Researcher: The target is a response regulator receiver domain-containing protein from Alphaproteobacteria, possibly just one domain of it.

Its sequence is: MTYRHIKGATVLVAEDNMLVALNIALALEDREARVLGPCARVSEALQMIEGANIAGAILDVDLIDGPVTPLAQALIAKGLPIVFCTGVGLPAELKALIPNAEVFLKPTEPERLIDKLNQMISSRMQASS

The starting design is a 63-residue minibinder: MEYSEEFQKRIYNFLMRKLKEKYPGDPEAFLEGADELKEIMKYLGLDVEIADEELDEHFKKFL

Folding the sequences together gives this model.
Amino acid sequence: MTYRHIKGATVLVAEDNMLVALNIALALEDREARVLGPCARVSEALQMIEGANIAGAILDVDLIDGPVTPLAQALIAKGLPIVFCTGVGLPAELKALIPNAEVFLKPTEPERLIDKLNQMISSRMQASS
Amino acid sequence: MEYSEEFQKRIYNFLMRKLKEKYPGDPEAFLEGADELKEIMKYLGLDVEIADEELDEHFKKFL
Repeated sequence: MTYRHIKGATVLVAEDNMLVALNIALALEDREARVLGPCARVSEALQMIEGANIAGAILDVDLIDGPVTPLAQALIAKGLPIVFCTGVGLPAELKALIPNAEVFLKPTEPERLIDKLNQMISSRMQASS
Repeated sequence: MEYSEEFQKRIYNFLMRKLKEKYPGDPEAFLEGADELKEIMKYLGLDVEIADEELDEHFKKFL
């Protein structure tokens, strides 16, 4: 698998389980990406993306301070790809916002999340070239 | 579940980099934060002796 679109990119990680978040962060660094976060709170993530140029995000559906929906909305407004990793599936409001959302059920290997995000970033860059 | 020593070193070093980003140019805040990182490793079920080794190697460069 080629990770050329992840390499050198900054990826937001939002996950409230610290070890899960760290596994994802280290897997991103193995592919020479930079990690924004990891964040366990929606409010913190929203602040961080305003000051950063990110290529995409890997999100849980619930964080310490509530559903990830406001963060997902902000990322969609920026045209950024999102990969969800969740224990139960997407709530109805996220399905309505993102009808074809990329969702992985926990437990899943971080490599699968990163592979998908790299593919989504690649597709976006081809469309904008 | 036992994580490899190499994986645990990577976790600790990642957290140390994030701590340096939070307290740039403040070595005492950094050192106090490094002790907190050992408690975080203990909470996660990781080996705190690995954190001690990494911290000691970090400071060899300042002597």

How does it sit on the target?

Modeller: It has no reliable placement, so its contacts are unknown. All the complexes we discuss are models, and the binding outcomes are predicted from them, not measured. Each candidate is made from, and compared with, the best design so far, which we call the working design.

Researcher: What happens with Arg10 to His and Leu15 to His in the binder's first helix, plus Ile40 to Tyr in its second?

Modeller: Predicted affinity is lower. Histidine is shorter and less often charged than arginine, and more polar than leucine, but neither design settles on the target clearly enough to tie those differences to a contact.

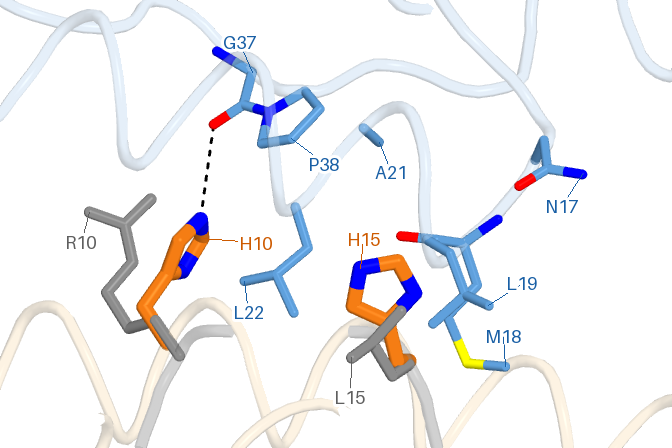
Arg10 to His and Leu15 to His near target Met18, Leu19 and Leu22, with the old binder laid onto the new pose, old side chains gray, new ones orange and target residues blue. These views use one predicted model apiece and draw its polar contacts as dashes; a bond that most other predictions lack is treated as absent in the text.

Researcher: And Phe7 to Ser with Phe14 to Tyr, both in the first helix?

Modeller: This candidate is expected to be a weaker binder. One ring disappears and the other gains a hydroxyl, making the helix less hydrophobic. That may matter, although the placement remains uncertain.

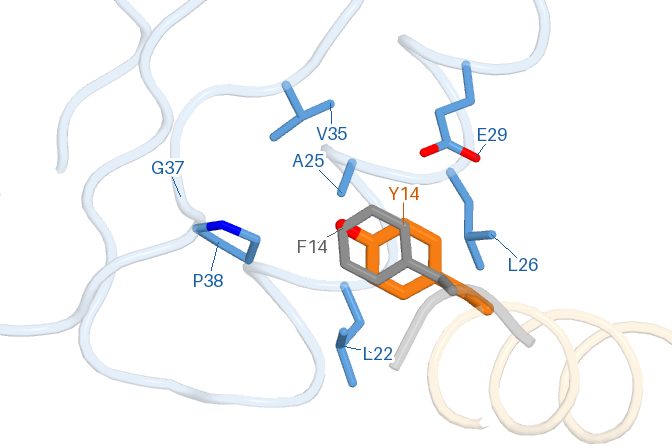
Phe14 to Tyr beside target Leu22, Ala25, Leu26, Val35 and Pro38.

Researcher: What about Glu2 to Lys in the opening loop and Val48 to Pro in the third helix?

Modeller: Predicted affinity is about the same, so the pair is not kept. A charge reversal and a helical proline are substantial changes, but tolerance says little when neither design has a defined interface.

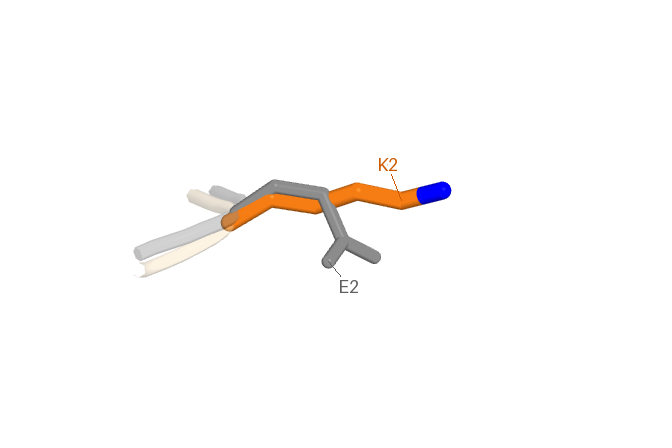
Glu2 to Lys, with no target residue close enough to show.

Researcher: How does Tyr3 to Lys, in that same loop, fare with Phe14 to Val?

Modeller: The pair is predicted to diminish binding. Both mutations remove aromatic surface, and valine is less suited to a helix. With no dependable pose, I cannot say which matters.

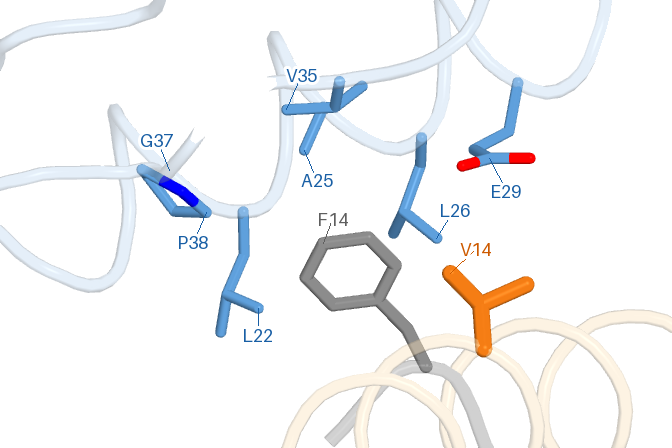
Phe14 to Val near target Leu22, Leu26, Val35 and Pro38.

Researcher: Suppose the first helix takes Arg10 to Phe and Ile11 to Met.

Modeller: Predicted affinity decreases. A positive charge gives way to a ring, and a branched side chain to a flexible one. The added hydrophobic surface does not settle the binder into place.

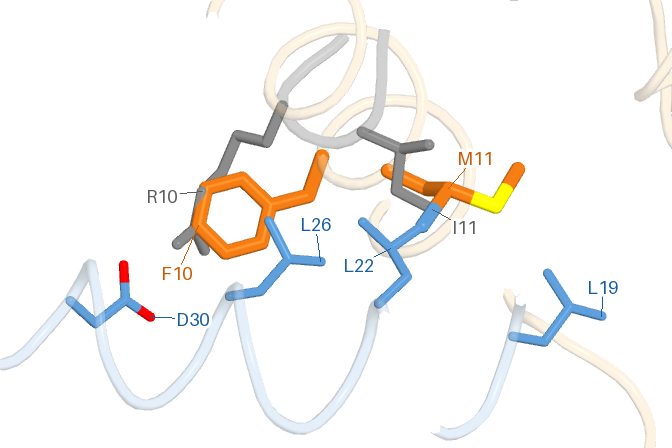
Arg10 to Phe and Ile11 to Met with target Leu19, Leu22, Leu26 and Asp30.

Researcher: And Arg10 to Lys, with Asp35 to Glu in the second helix?

Modeller: These are predicted to be tolerated, with no real gain, and are not carried forward. Both preserve charge, which may be why little changes, but the pose is still unresolved.

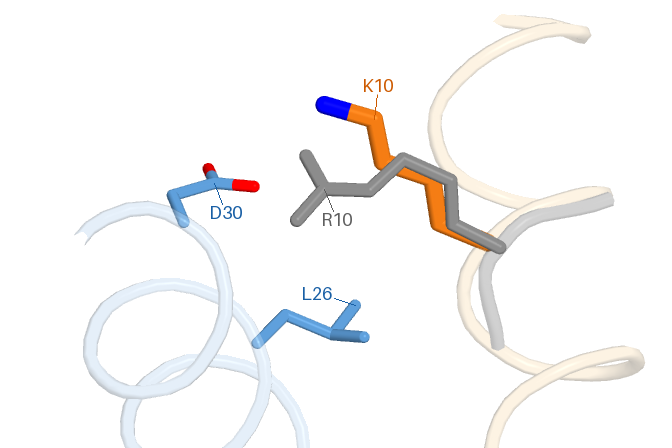
Arg10 to Lys near target Leu26 and Asp30.

Researcher: What does Arg10 to His do alongside Ile40 to Phe?

Modeller: It gives a lower predicted affinity, so the starting sequence remains the working design. As in the first candidate, histidine at position 10 comes with an aromatic at 40, and there are no trustworthy contacts to separate their effects.

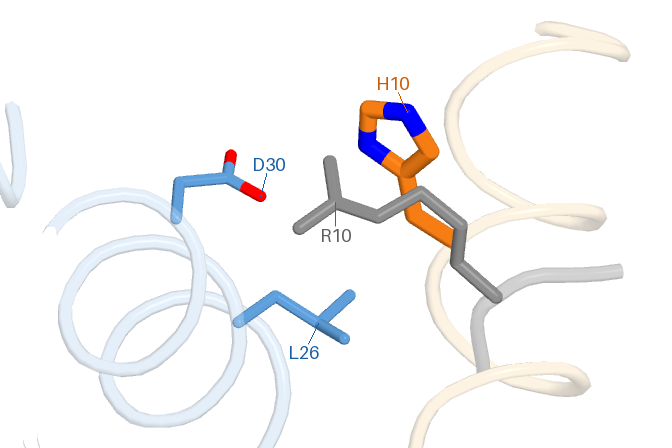
Arg10 to His beside target Leu26 and Asp30.

Researcher: What about Ile40 to Glu, with Leu46 to Phe in the loop after the second helix?

Modeller: Predicted affinity is higher, and this becomes the working design. The binder now takes a defined position, with its Glu40 against target Met18 and its Phe46 against target Leu19. A phenylalanine ring offers leucine a broad nonpolar surface, and glutamate's carbon stem can lie along methionine. Either mutation, or both, could be responsible.

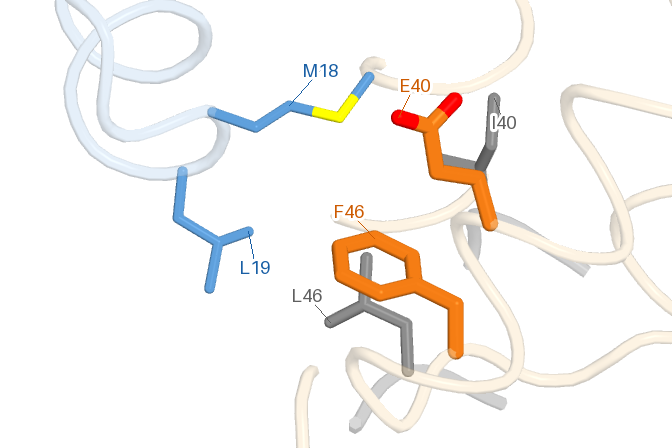
Ile40 to Glu and Leu46 to Phe with target Met18 and Leu19.

Researcher: From there, what follows from Phe14 to Gln, plus Met41 to Trp in the second helix?

Modeller: Predicted affinity decreases sharply, and the defined pose is lost. In the working design, binder Phe14 nestles among target Leu22, Ala25, Glu29, Val35 and Pro38, while binder Met41 just grazes target Met18 and Leu22. Polar glutamine probably suits that mostly nonpolar patch poorly, and tryptophan may be too bulky for its site.

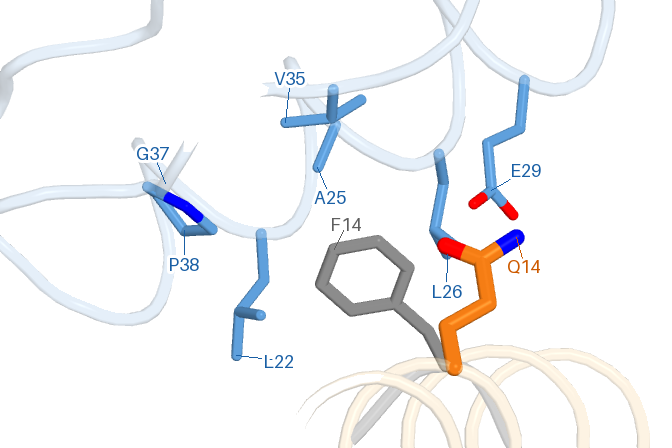
Phe14 to Gln, laid onto the earlier design's pose, among target Leu22, Ala25, Glu29, Val35 and Pro38.

Researcher: And Arg10 to His together with Leu44 to Gln in the second helix?

Modeller: That candidate is expected to be a much weaker binder, and it has no clear placement. Binder Arg10 otherwise lies against target Leu26 and forms a salt bridge with target Asp30, while binder Leu44 covers target Met18. Histidine likely lacks the reach and charge for that bridge, and glutamine puts a polar group where a nonpolar one fits.

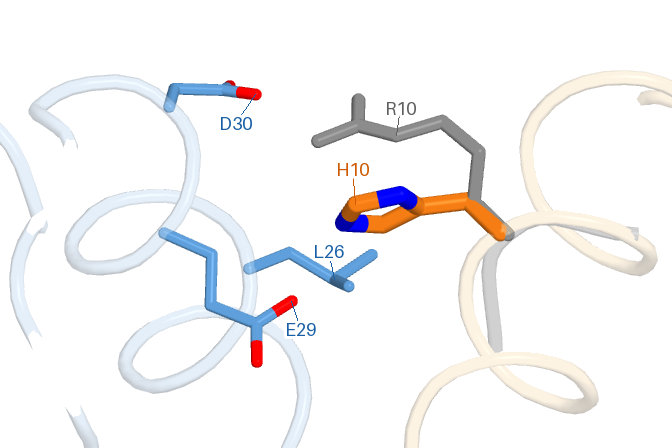
Arg10 to His, laid onto the earlier design's pose, near target Leu26, Glu29 and Asp30.

Researcher: How about Arg17 to Phe in the first helix, with Met41 to Trp?

Modeller: The pair is predicted to be severely damaging, and the pose again becomes uncertain. Binder Arg17 makes a salt bridge with target Glu29, which phenylalanine cannot do. However, both candidates carrying Trp41 fare badly, so the tryptophan could account for much of either loss.

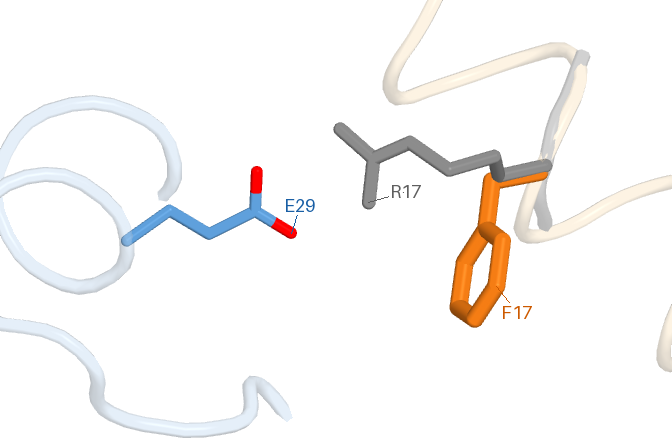
Arg17 to Phe, laid onto the earlier design's pose, beside target Glu29.

Researcher: What do Leu55 to Ile and Phe59 to Tyr do in the third helix?

Modeller: They are predicted to boost binding greatly, and both enter the working design. Neither position keeps a contact with the target before or after, so contacts do not explain this. An effect on how the binder's own helices fit together is possible, but that is conjecture.

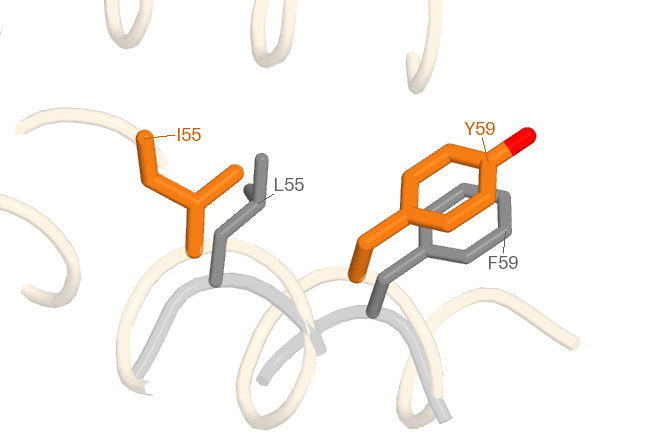
Leu55 to Ile and Phe59 to Tyr, with no target residue near enough to draw.

Researcher: Back in the first helix, what about Ile11 to Ala and Lys20 to Arg?

Modeller: Predicted affinity increases, and both are kept. Binder Ile11 touches target Leu22 and Leu26, whereas alanine retains only Leu22. Meanwhile binder Tyr3 gains a contact with target Leu19, and position 20 has no lasting contact either way. The smaller side chain may let the binder seat differently, though its effect is not isolated.

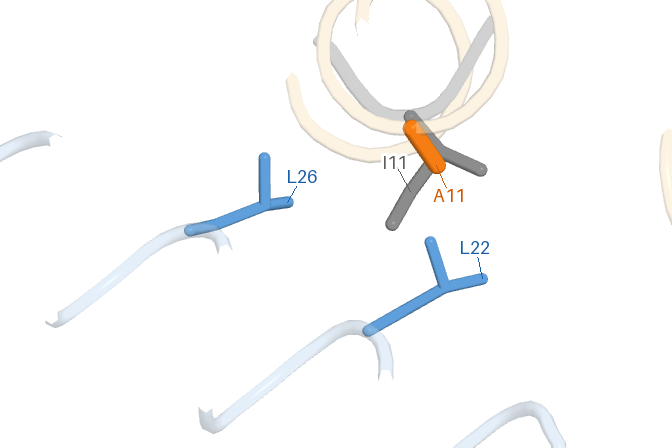
Ile11 to Ala next to target Leu22 and Leu26.

Researcher: And Met1 to Ser in the opening loop, Asn13 to Asp in the first helix and Val48 to Glu in the third?

Modeller: Together they are predicted to be advantageous, and all three join the working design. None of these positions engages the target consistently, before or after. The binder becomes more polar and more negative, but the contacts offer no explanation for the gain.

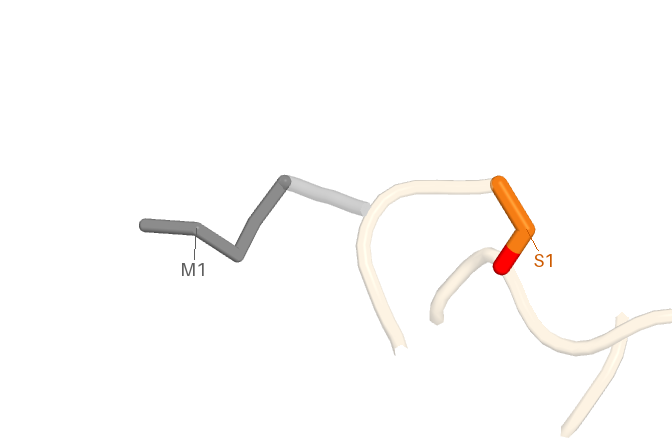
Met1 to Ser, with the old binder laid onto the new pose and no target residue close enough to show.

Researcher: What happens with Ala11 to Val and Arg17 to Gly?

Modeller: Predicted affinity is lower, so neither is adopted. Valine meets target Leu22 just as alanine does, but glycine gives up the salt bridge to target Glu29, and binder Met41 loses its contact with target Met18. The missing bridge is a plausible cause, as is glycine's tendency to loosen a helix, and valine's extra bulk may contribute.

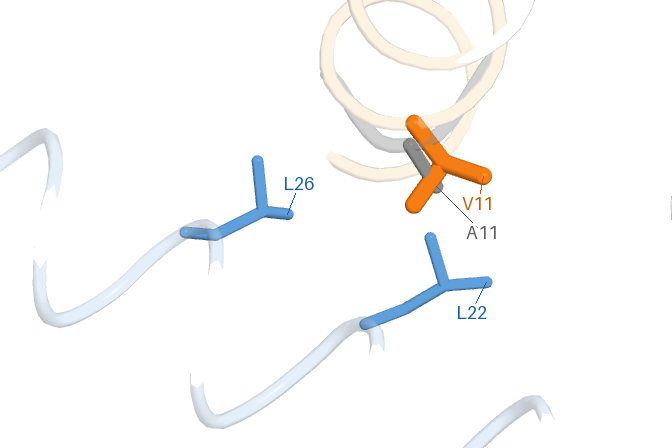
Ala11 to Val beside target Leu22 and Leu26.

Researcher: How does Leu15 to Met fare with Met41 to Lys?

Modeller: That pair is predicted to diminish binding greatly. Binder position 15 still touches target Leu22. Binder Met41 rests against both target Met18 and Leu22, but lysine keeps only Met18, and binder Leu44 shifts from target Met18 to Leu19. I suspect the charge is unwelcome on this hydrophobic surface, though Met15 may share the blame.

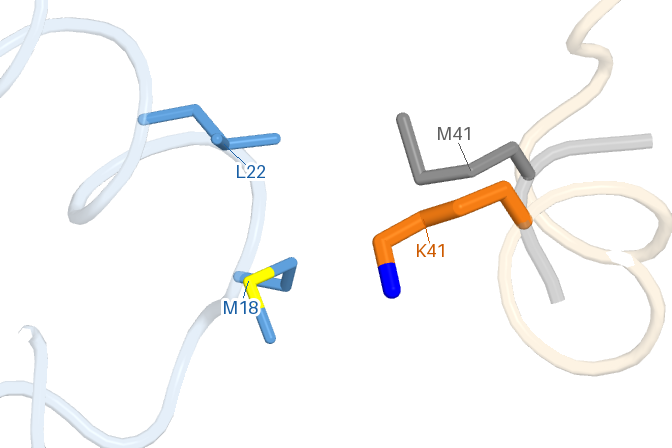
Met41 to Lys with target Met18 and Leu22.

Researcher: And Leu15 to Ile, with Leu37 to Ile in the second helix?

Modeller: Predicted affinity is essentially unchanged, and the working design stays as it is. Binder Ile15 preserves the contact with target Leu22. Binder position 37 loses a faint touch on target Met18, and binder Leu44 also comes away from that residue. Keeping the side chains nonpolar and similar in size may make those shifts affordable.

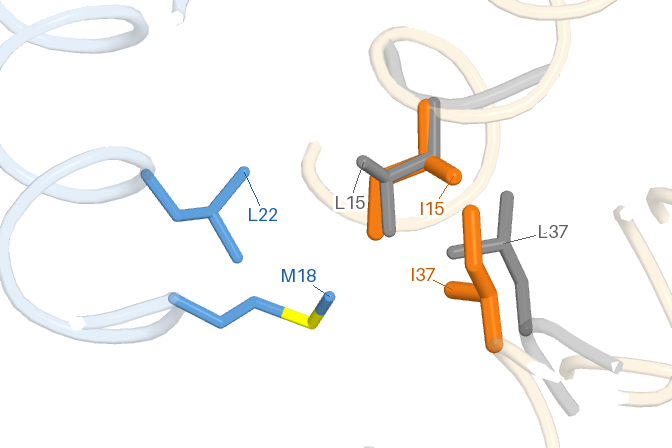
Leu15 to Ile and Leu37 to Ile near target Met18 and Leu22.

Researcher: Which design comes out best overall?

Modeller: The one combining Met1 to Ser, Ile11 to Ala, Asn13 to Asp, Lys20 to Arg, Ile40 to Glu, Leu46 to Phe, Val48 to Glu, Leu55 to Ile and Phe59 to Tyr. Its predicted affinity is far higher than the starting design's, and its interface is modelled with confidence.

Its sequence is: SEYSEEFQKRAYDFLMRKLREKYPGDPEAFLEGADELKEEMKYLGFDEEIADEEIDEHYKKFL

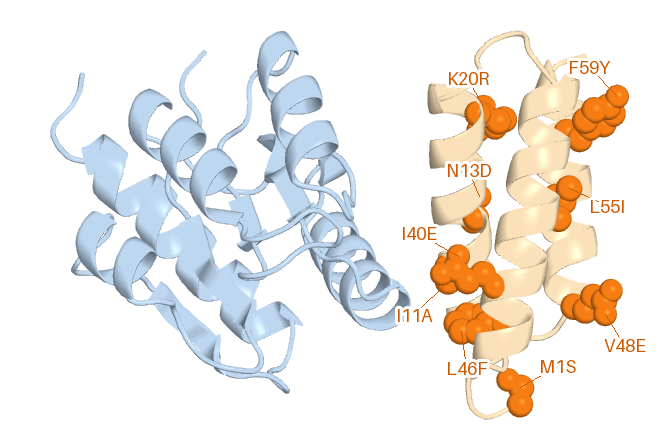
The whole final complex, with the target pale blue, the binder pale orange and side chains that differ from the start as orange spheres.

Researcher: So what does this target want from a binder?

Modeller: The predictions favor nonpolar cover for the target's helical Met18, Leu19, Leu22 and Leu26. Binder Phe14 spans Leu22 and Leu26 and reaches target Ala25, Glu29, Val35 and Pro38. Around it, binder Phe7 meets Leu26, Ala11 and Leu15 meet Leu22, Met41 and Leu44 cover Met18, and the rings of Tyr3 and Phe46 lie against Leu19. A small residue appears sufficient at binder position 11, and either leucine or isoleucine at 15.

Beside that patch, they favor long, positive side chains. Binder Arg10 pairs with target Asp30 and hydrogen bonds to the backbone of target Leu26, binder Arg17 pairs with target Glu29, and binder Lys18 hydrogen bonds to the target backbone at Val35 and Gly37. The binder's Ile55 and Tyr59 are worth keeping as a pair despite making no steady target contact.

The predictions argue against losing the binder's positive charge at 10 or 17, replacing phenylalanine at 7 or 14, making 15 or 44 polar, and putting lysine or tryptophan at 41. Each of those cautions comes from mutations made in combination, so the part played by any single position remains an inference.